# Side-chain swaps in a minibinder against a Veillonella CtsR-domain protein

A helical surface that mixes exposed hydrocarbon with charged and amide groups poses a chemical problem: a binder must cover the nonpolar parts without stripping water from polar groups that it cannot partner. The CtsR N-terminal HTH domain-containing protein from Veillonella presents such a surface, here to a 72-residue helical minibinder.

Target sequence: MSVIADKIEKFILNKLTEEQERLILKRNELADELDCAPSQISYVLSTRFSNERGFDVESRRGLGGYIRIRKLQPESSNMVPAVTTYHIYEGPNRVERLIDLRDVDQSLFQLLQDNKITKREAQMMHNSFASIIEHVDYESRNDAIRNLYASMIETLRKE

Starting binder: SEEKEKELFELAKKAFKLYKSIKGNNGDLAYKFRRLIFLYLNEDMTEEEVEELKKIAKELIKELEEYLKEQQ

All structures and outcomes here are computed predictions, untested by experiment.

At the start, binder helix 1 lies against target Phe109, Gln110, Leu112 and Gln113, while helix 2 meets residues from Arg102 to His126. Every swap is in the binder, and each design is built on and compared with the baseline, meaning the best design so far.

## p.Asn42Lys

This swap appears to have essentially no effect on predicted binding. Binder Asn42, at the end of helix 2, only grazes target His126 and Asn127, whereas Lys42 makes a backbone hydrogen bond to target Gln123. The added charge finds no salt-bridge partner, and the starting binder remains the baseline.

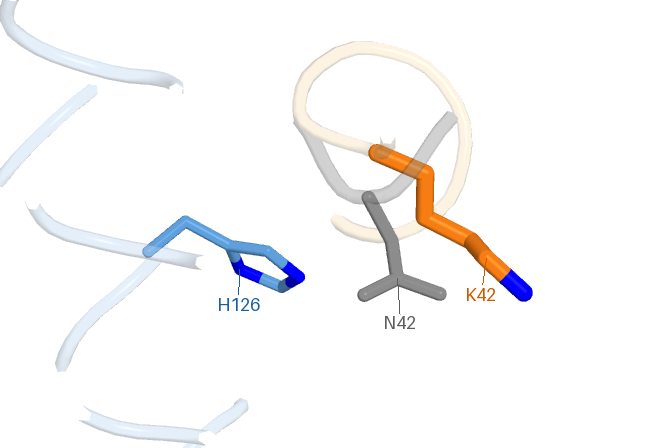
The p.Asn42Lys swap beside target His126, with the old side chain gray, the new one orange and the target blue, as in all close-ups. Each close-up shows one of several predicted models, with close polar atoms joined by dashes; the text follows the consensus of the predictions, so the two can differ.

## p.Ile37Tyr, p.Asn42Tyr and p.Glu43Gln

This design is predicted to bind far less tightly than the baseline and is discarded. Binder Ile37 in helix 2 rests against target Asp105 and Phe109, while binder Asn42 and loop residue Glu43 make only glancing contact. The variant cannot be placed reliably. Crowding by Tyr37 is plausible, but the swaps are not separated.

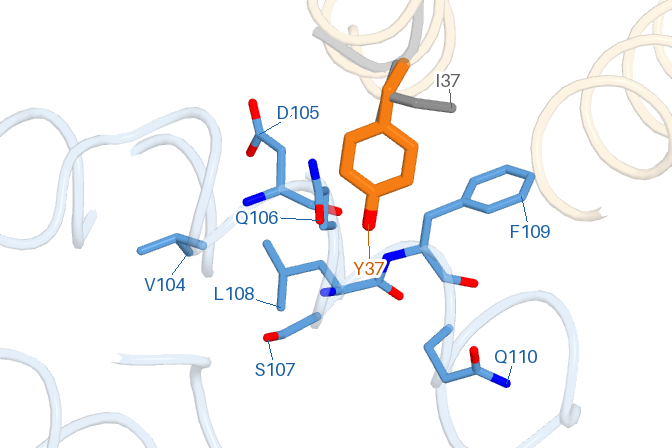
The p.Ile37Tyr swap overlaid on the baseline pose, near target Asp105 and Phe109.

## p.Lys13Met, p.Leu41Val and p.Asp44Tyr

Together these swaps greatly weaken modelled binding and are dropped. In the baseline, binder Lys13 lies against target Phe109 and Gln113, and binder Leu41 meets Asp105 and makes a backbone hydrogen bond to Gln123. Binder Asp44, in the loop, has no consistent partner. No convincing complex emerges for the variant. Valine's shorter reach and lower helix propensity may contribute, as may either lost charge.

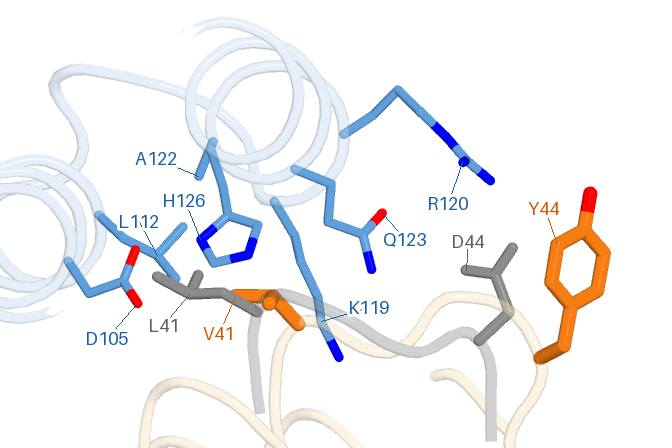
The p.Leu41Val and p.Asp44Tyr swaps on the baseline pose, with target Asp105, Arg120 and Gln123.

## p.Phe33Ala

With this swap, interaction with the target is expected to be disfavored. Binder Phe33 in helix 2 leans on target Gln106, and the alanine design has no well-defined placement. The ring may cover the glutamine or brace the binder's own helices, and it is retained.

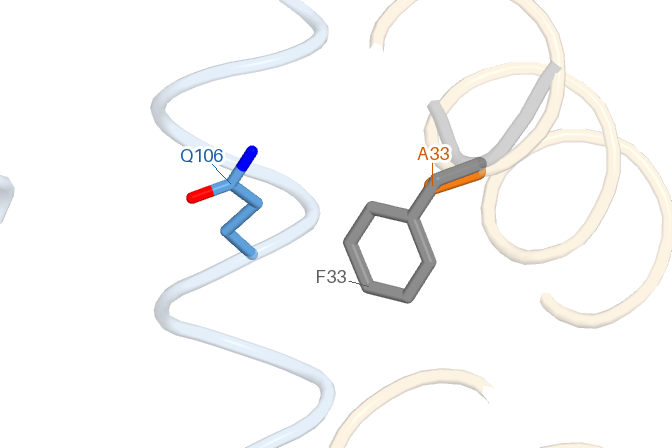
The p.Phe33Ala swap on the baseline pose, beside target Gln106.

## p.Arg34Gln

Glutamine appears to make little difference to computed binding. Binder Arg34 in helix 2 forms a salt bridge with target Asp103 but also presses against the like-charged Arg102. Gln34 keeps the Arg102 contact while shedding both attraction and repulsion, which may roughly cancel. The baseline stands.

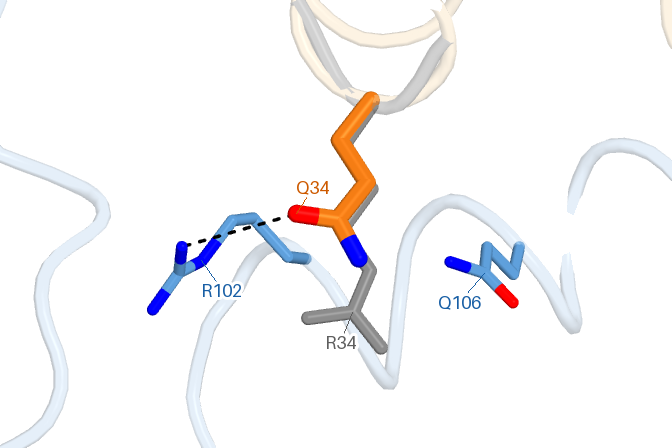
The p.Arg34Gln swap with target Arg102 and Gln106.

## p.Phe38Ala

The alanine design is predicted to bind about as tightly as the baseline and is not adopted. Binder Phe38 in helix 2 sits against target His126, whereas Ala38 just brushes target Asp105 in a shifted pose. The ring seems dispensable in this background, perhaps because the movement compensates for its loss.

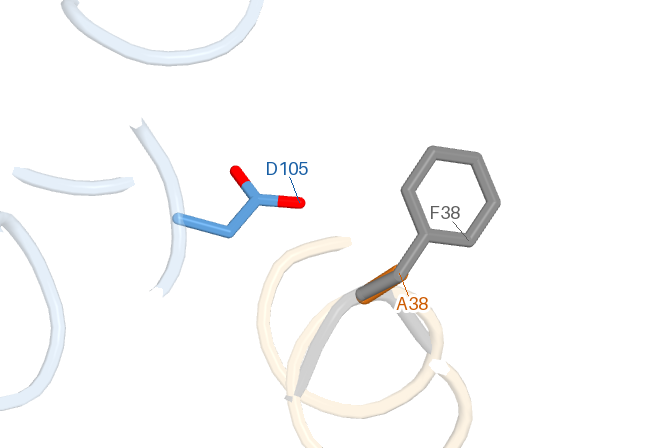
The p.Phe38Ala swap beside target Asp105.

## p.Phe16Ile

This swap sharply weakens predicted binding, so the phenylalanine stays. From helix 1, binder Phe16 spans target Phe109, Gln110 and Gln113; with isoleucine, the bound arrangement becomes uncertain. Hydrophobicity alone seems insufficient, probably because a short, branched side chain cannot reproduce the ring's broad face.

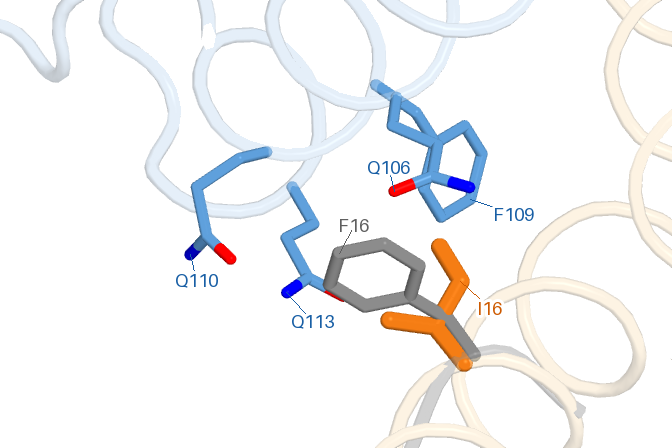
The p.Phe16Ile swap on the baseline pose, with target Phe109, Gln110 and Gln113.

## p.Phe38Tyr, p.Asp44Asn and p.Glu47Asp

Under these swaps, the interaction is expected to be largely unaffected. Binder Tyr38 meets target His126 as phenylalanine does, and binder positions 44 (loop) and 47 (helix 3) lack stable target contacts before and after. The pose moves and binder Asn42 gains a backbone hydrogen bond to target Gln123, without evident benefit. None of the swaps is carried forward.

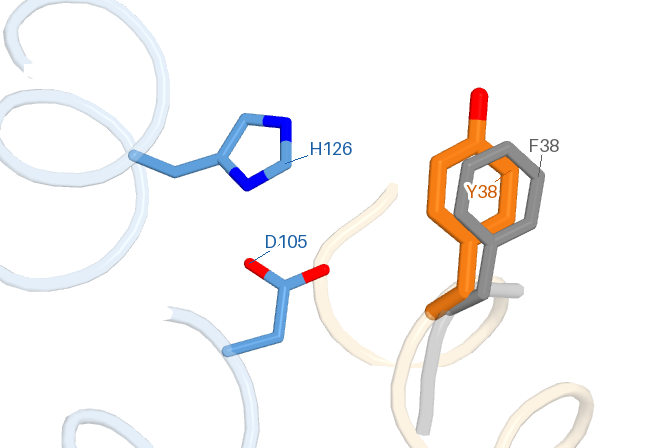
The p.Phe38Tyr swap with target Asp105 and His126.

## p.Ile37Phe

This swap appears to impair modelled binding severely and is rejected. Binder Ile37 fits against target Asp105 and Phe109, but the phenylalanine design finds no dependable pose. Together with the earlier Tyr37 design, this suggests that the space is too confined for an aromatic ring.

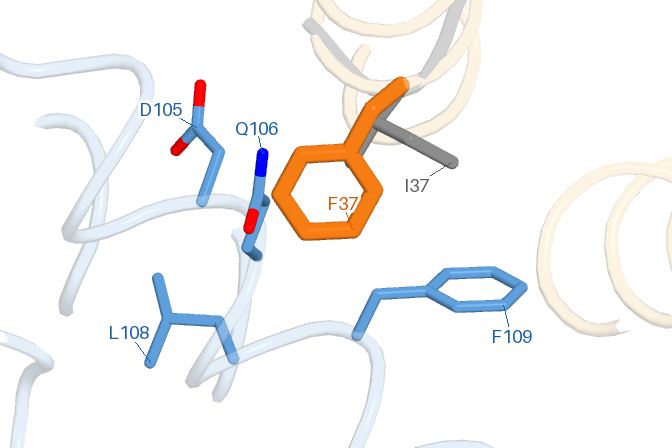
The p.Ile37Phe swap on the baseline pose, with target Asp105, Leu108 and Phe109.

## p.Tyr40Met

The methionine design is computed to bind less tightly than the baseline, which is kept. Binder Tyr40 in helix 2 contacts target Phe109 and Lys119, with a backbone hydrogen bond to the lysine. The variant's placement is unresolved. A flexible thioether may substitute poorly for a rigid ring that meets both an aromatic group and a lysine chain.

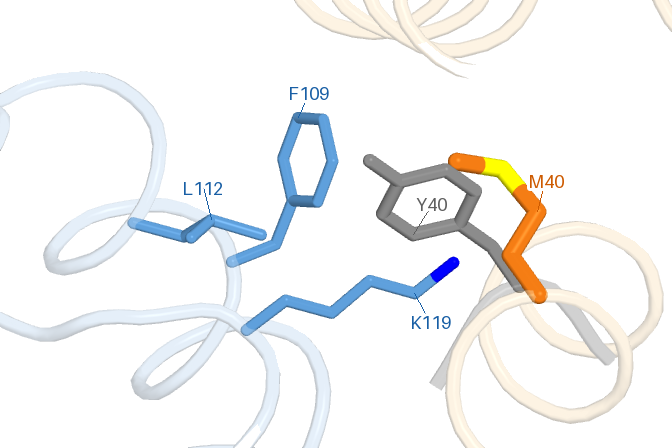
The p.Tyr40Met swap on the baseline pose, with target Phe109, Leu112 and Lys119.

## p.Arg34Phe

This swap strengthens predicted binding and enters the baseline. Binder position 34 gives up its salt bridge with target Asp103 and its charge conflict with Arg102. In a shifted pose, Phe34 lies against target Arg102 and Gln106 and makes a backbone hydrogen bond to target Tyr43. Since glutamine also removes the charge but brings no gain, the ring probably matters: aromatic faces pair well with guanidinium and amide groups.

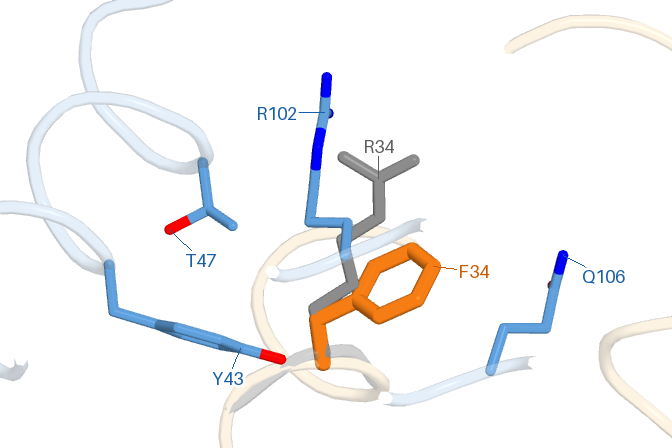
The p.Arg34Phe swap with target Tyr43, Arg102 and Gln106.

## p.Phe16Tyr

With tyrosine here, the interaction is predicted to be disfavored. Binder Tyr16 keeps the contacts with target Phe109, Gln110 and Gln113 and adds a hydrogen bond to Gln110, but the pose shifts and the baseline's contact with Gln106 disappears. The new bond may not repay the cost of desolvating and accommodating the hydroxyl. Phe16 is retained.

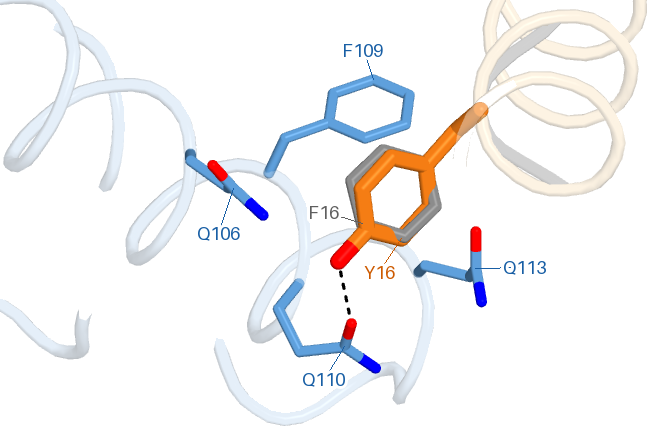
The p.Phe16Tyr swap with target Gln106, Phe109, Gln110 and Gln113.

## p.Tyr40Gln

Glutamine appears to impair computed binding greatly and is set aside. Binder Tyr40 still rests on target Phe109 and Lys119 in this baseline, while the variant yields no trustworthy complex. Both a nonpolar and a polar flexible replacement fall short, suggesting that the ring's shape matters.

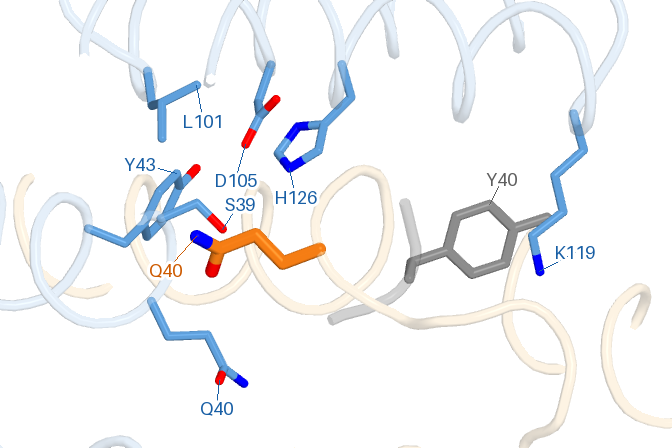
The p.Tyr40Gln swap on the baseline pose, with target residues including Asp105, Lys119 and His126.

## p.Arg35Val

The valine design is predicted to bind less tightly than the baseline and is not kept. Binder Arg35 in helix 2 skims target Met1, Ser2 and Tyr43. After a change of pose, Val35 lies against target Gln40 and Tyr43, while binder Tyr31 gains contacts with target Ile4 and Ala5 and a hydrogen bond to the Gln40 backbone. These added contacts do not explain the decline.

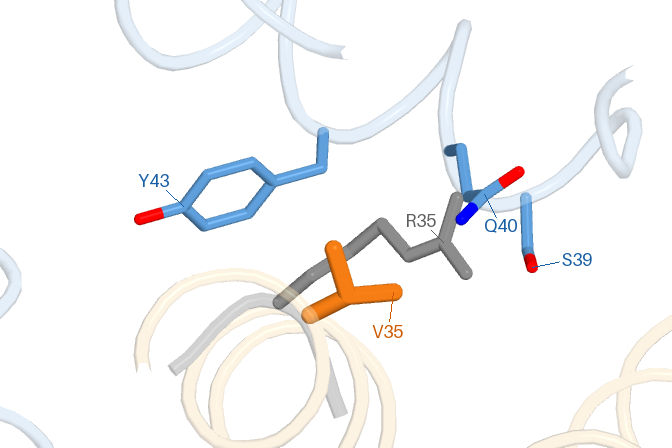
The p.Arg35Val swap with target Ser39, Gln40 and Tyr43.

## p.Phe16Ile, p.Lys20Gly and p.Leu41Met

This combination drastically weakens modelled binding and is discarded. In the baseline, binder Phe16 covers target Phe109 and nearby glutamines, binder Leu41 meets Asp105 and His126, and binder Lys20 has no lasting target contact. The variant has no reliable pose. Ile16 could suffice, given its earlier effect alone, although glycine may also loosen helix 1 and the effect of Met41 is unknown.

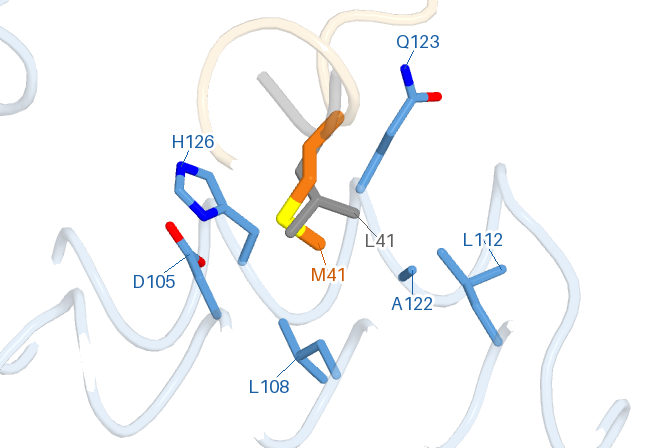
The p.Leu41Met swap on the baseline pose, with target Asp105, Gln123 and His126.

## p.Asn42Lys

On the baseline carrying Phe34, this swap is expected to favor the interaction, and it is carried forward. Binder Asn42 now touches and hydrogen-bonds to target His126; Lys42 instead makes a backbone hydrogen bond to target Asn127 as the pose adjusts. The same swap is neutral in the starting binder, so its value probably depends on how Phe34 seats helix 2.

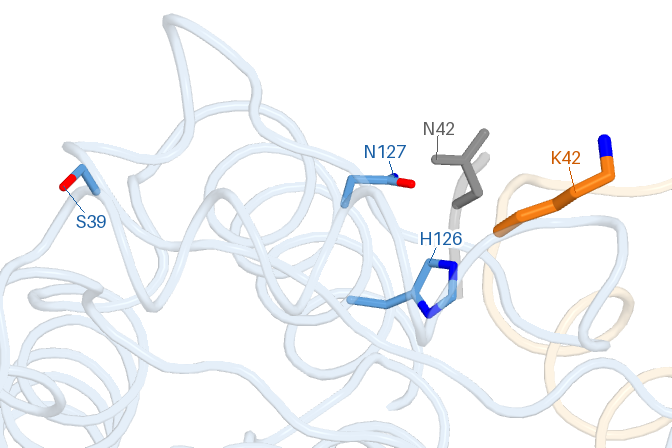
The p.Asn42Lys swap with target Ser39, His126 and Asn127.

## p.Ala30Glu, p.Ile37Leu and p.Phe38Tyr

These helix 2 swaps appear to improve predicted binding, and all join the baseline. Binder Ala30 touches target Val83, whereas Glu30 forms a salt bridge with target Arg102. Binder Leu37 preserves the contacts with target Asp105 and Phe109, and Tyr38 those with target Leu101 and His126. The new charge pair is an attractive explanation, but no swap is isolated.

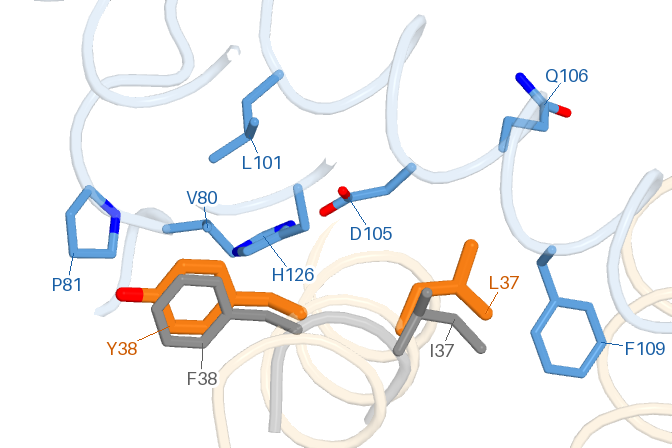
The p.Phe38Tyr and p.Ile37Leu swaps with target Leu101, Asp105, Phe109 and His126.

## p.Glu30Ala, p.Tyr38Phe and p.Lys42Asn

This design is computed to bind far less tightly than the baseline, which stands. Binder Ala30 loses the salt bridge to target Arg102, and Asn42 trades the bond to target Asn127 for a faint contact with Gln123. Binder Phe38 still meets target Leu101 and His126 and adds Pro81.

Elsewhere, binder Asp44 loses the salt bridge to target Arg120 and hydrogen bond to Gln123 that it makes in this baseline. Binder Arg35 and Glu43 gain contacts with target Val80 and Gln123, respectively. Polar anchoring at both ends of helix 2 may matter more than this extra packing, though the individual effects are unresolved.

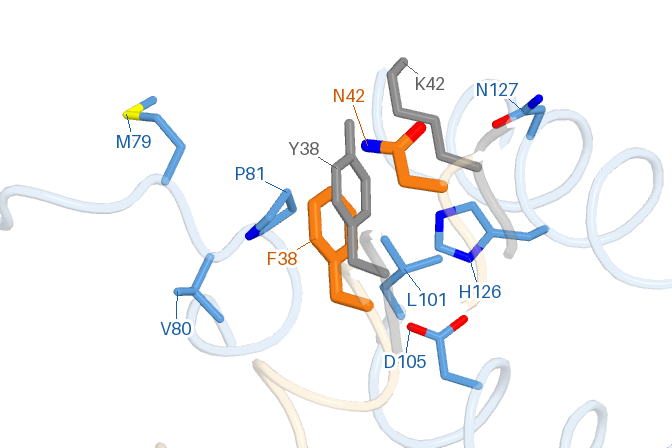
The p.Tyr38Phe and p.Lys42Asn swaps with target Pro81, Leu101, His126 and Asn127.

## p.Phe34Glu

This swap weakens predicted binding and is not adopted. Binder Glu34 stays against target Arg102 and forms a salt bridge with it, but loses the ring's contact with Gln106, which binder Lys20, Phe33 and Leu37 now engage. Further along, binder Lys42 releases target Asn127, and binder Asp44 loses its bonds to Arg120 and Gln123. With Glu30 already paired to Arg102 in the baseline, another carboxylate may add too little to offset these losses.

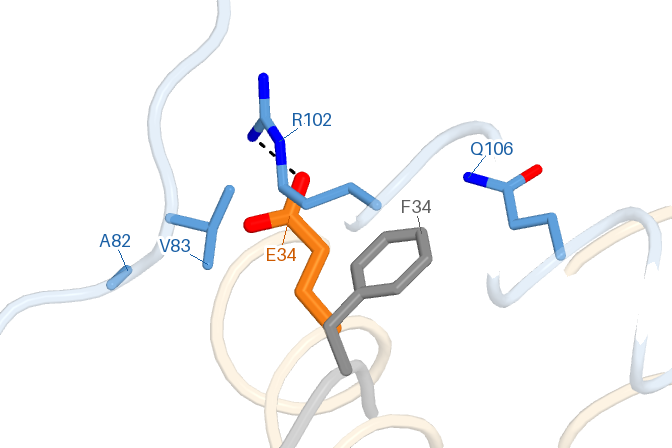
The p.Phe34Glu swap with target Val83, Arg102 and Gln106.

## The final design

The best design carries p.Ala30Glu, p.Arg34Phe, p.Ile37Leu, p.Phe38Tyr and p.Asn42Lys. It is predicted to bind far better than the starting binder, and its interface is modelled with confidence.

Final sequence: SEEKEKELFELAKKAFKLYKSIKGNNGDLEYKFFRLLYLYLKEDMTEEEVEELKKIAKELIKELEEYLKEQQ

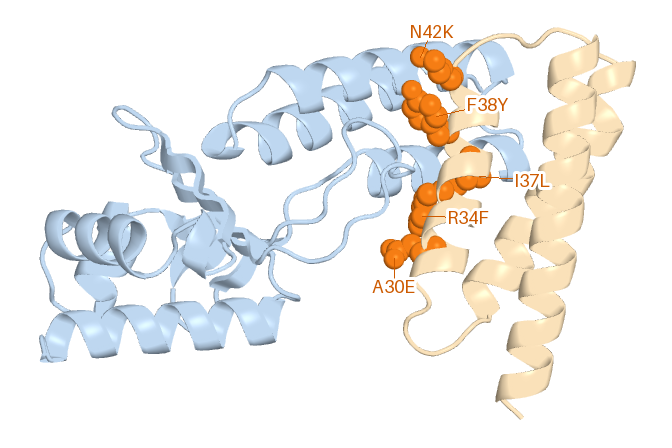
The final complex, with the target pale blue, the binder pale orange and side chains that differ from the start as orange spheres.

## What this target wants from a binder

The predictions favor a nonpolar enclosure around target Phe109, built from binder Phe9, Ala12, Phe16, Leu37, Tyr40 and the chain of Lys13. Shape seems to matter here. Position 16 prefers phenylalanine to isoleucine or tyrosine, position 40 prefers tyrosine to methionine or glutamine, and position 37 accepts isoleucine or leucine but does poorly with a ring.

Near target Arg102 and Gln106, the models favor phenylalanine at binder position 34 over a charged or amide side chain, with Glu30 supplying the countercharge. Toward the other end of helix 2, binder Tyr38 and Leu41 cover target His126, while Lys42, Glu43 and Asp44 bond to the polar patch of target Arg120, Gln123 and Asn127. Support for Glu30, Leu37 and Tyr38 comes only from combined swaps, and Lys42 helps only in the Phe34 background.

The predictions also argue against trimming binder Phe33 to alanine or Arg35 to valine, and against adding a hydrogen bond or salt bridge at the expense of a well-seated aromatic ring.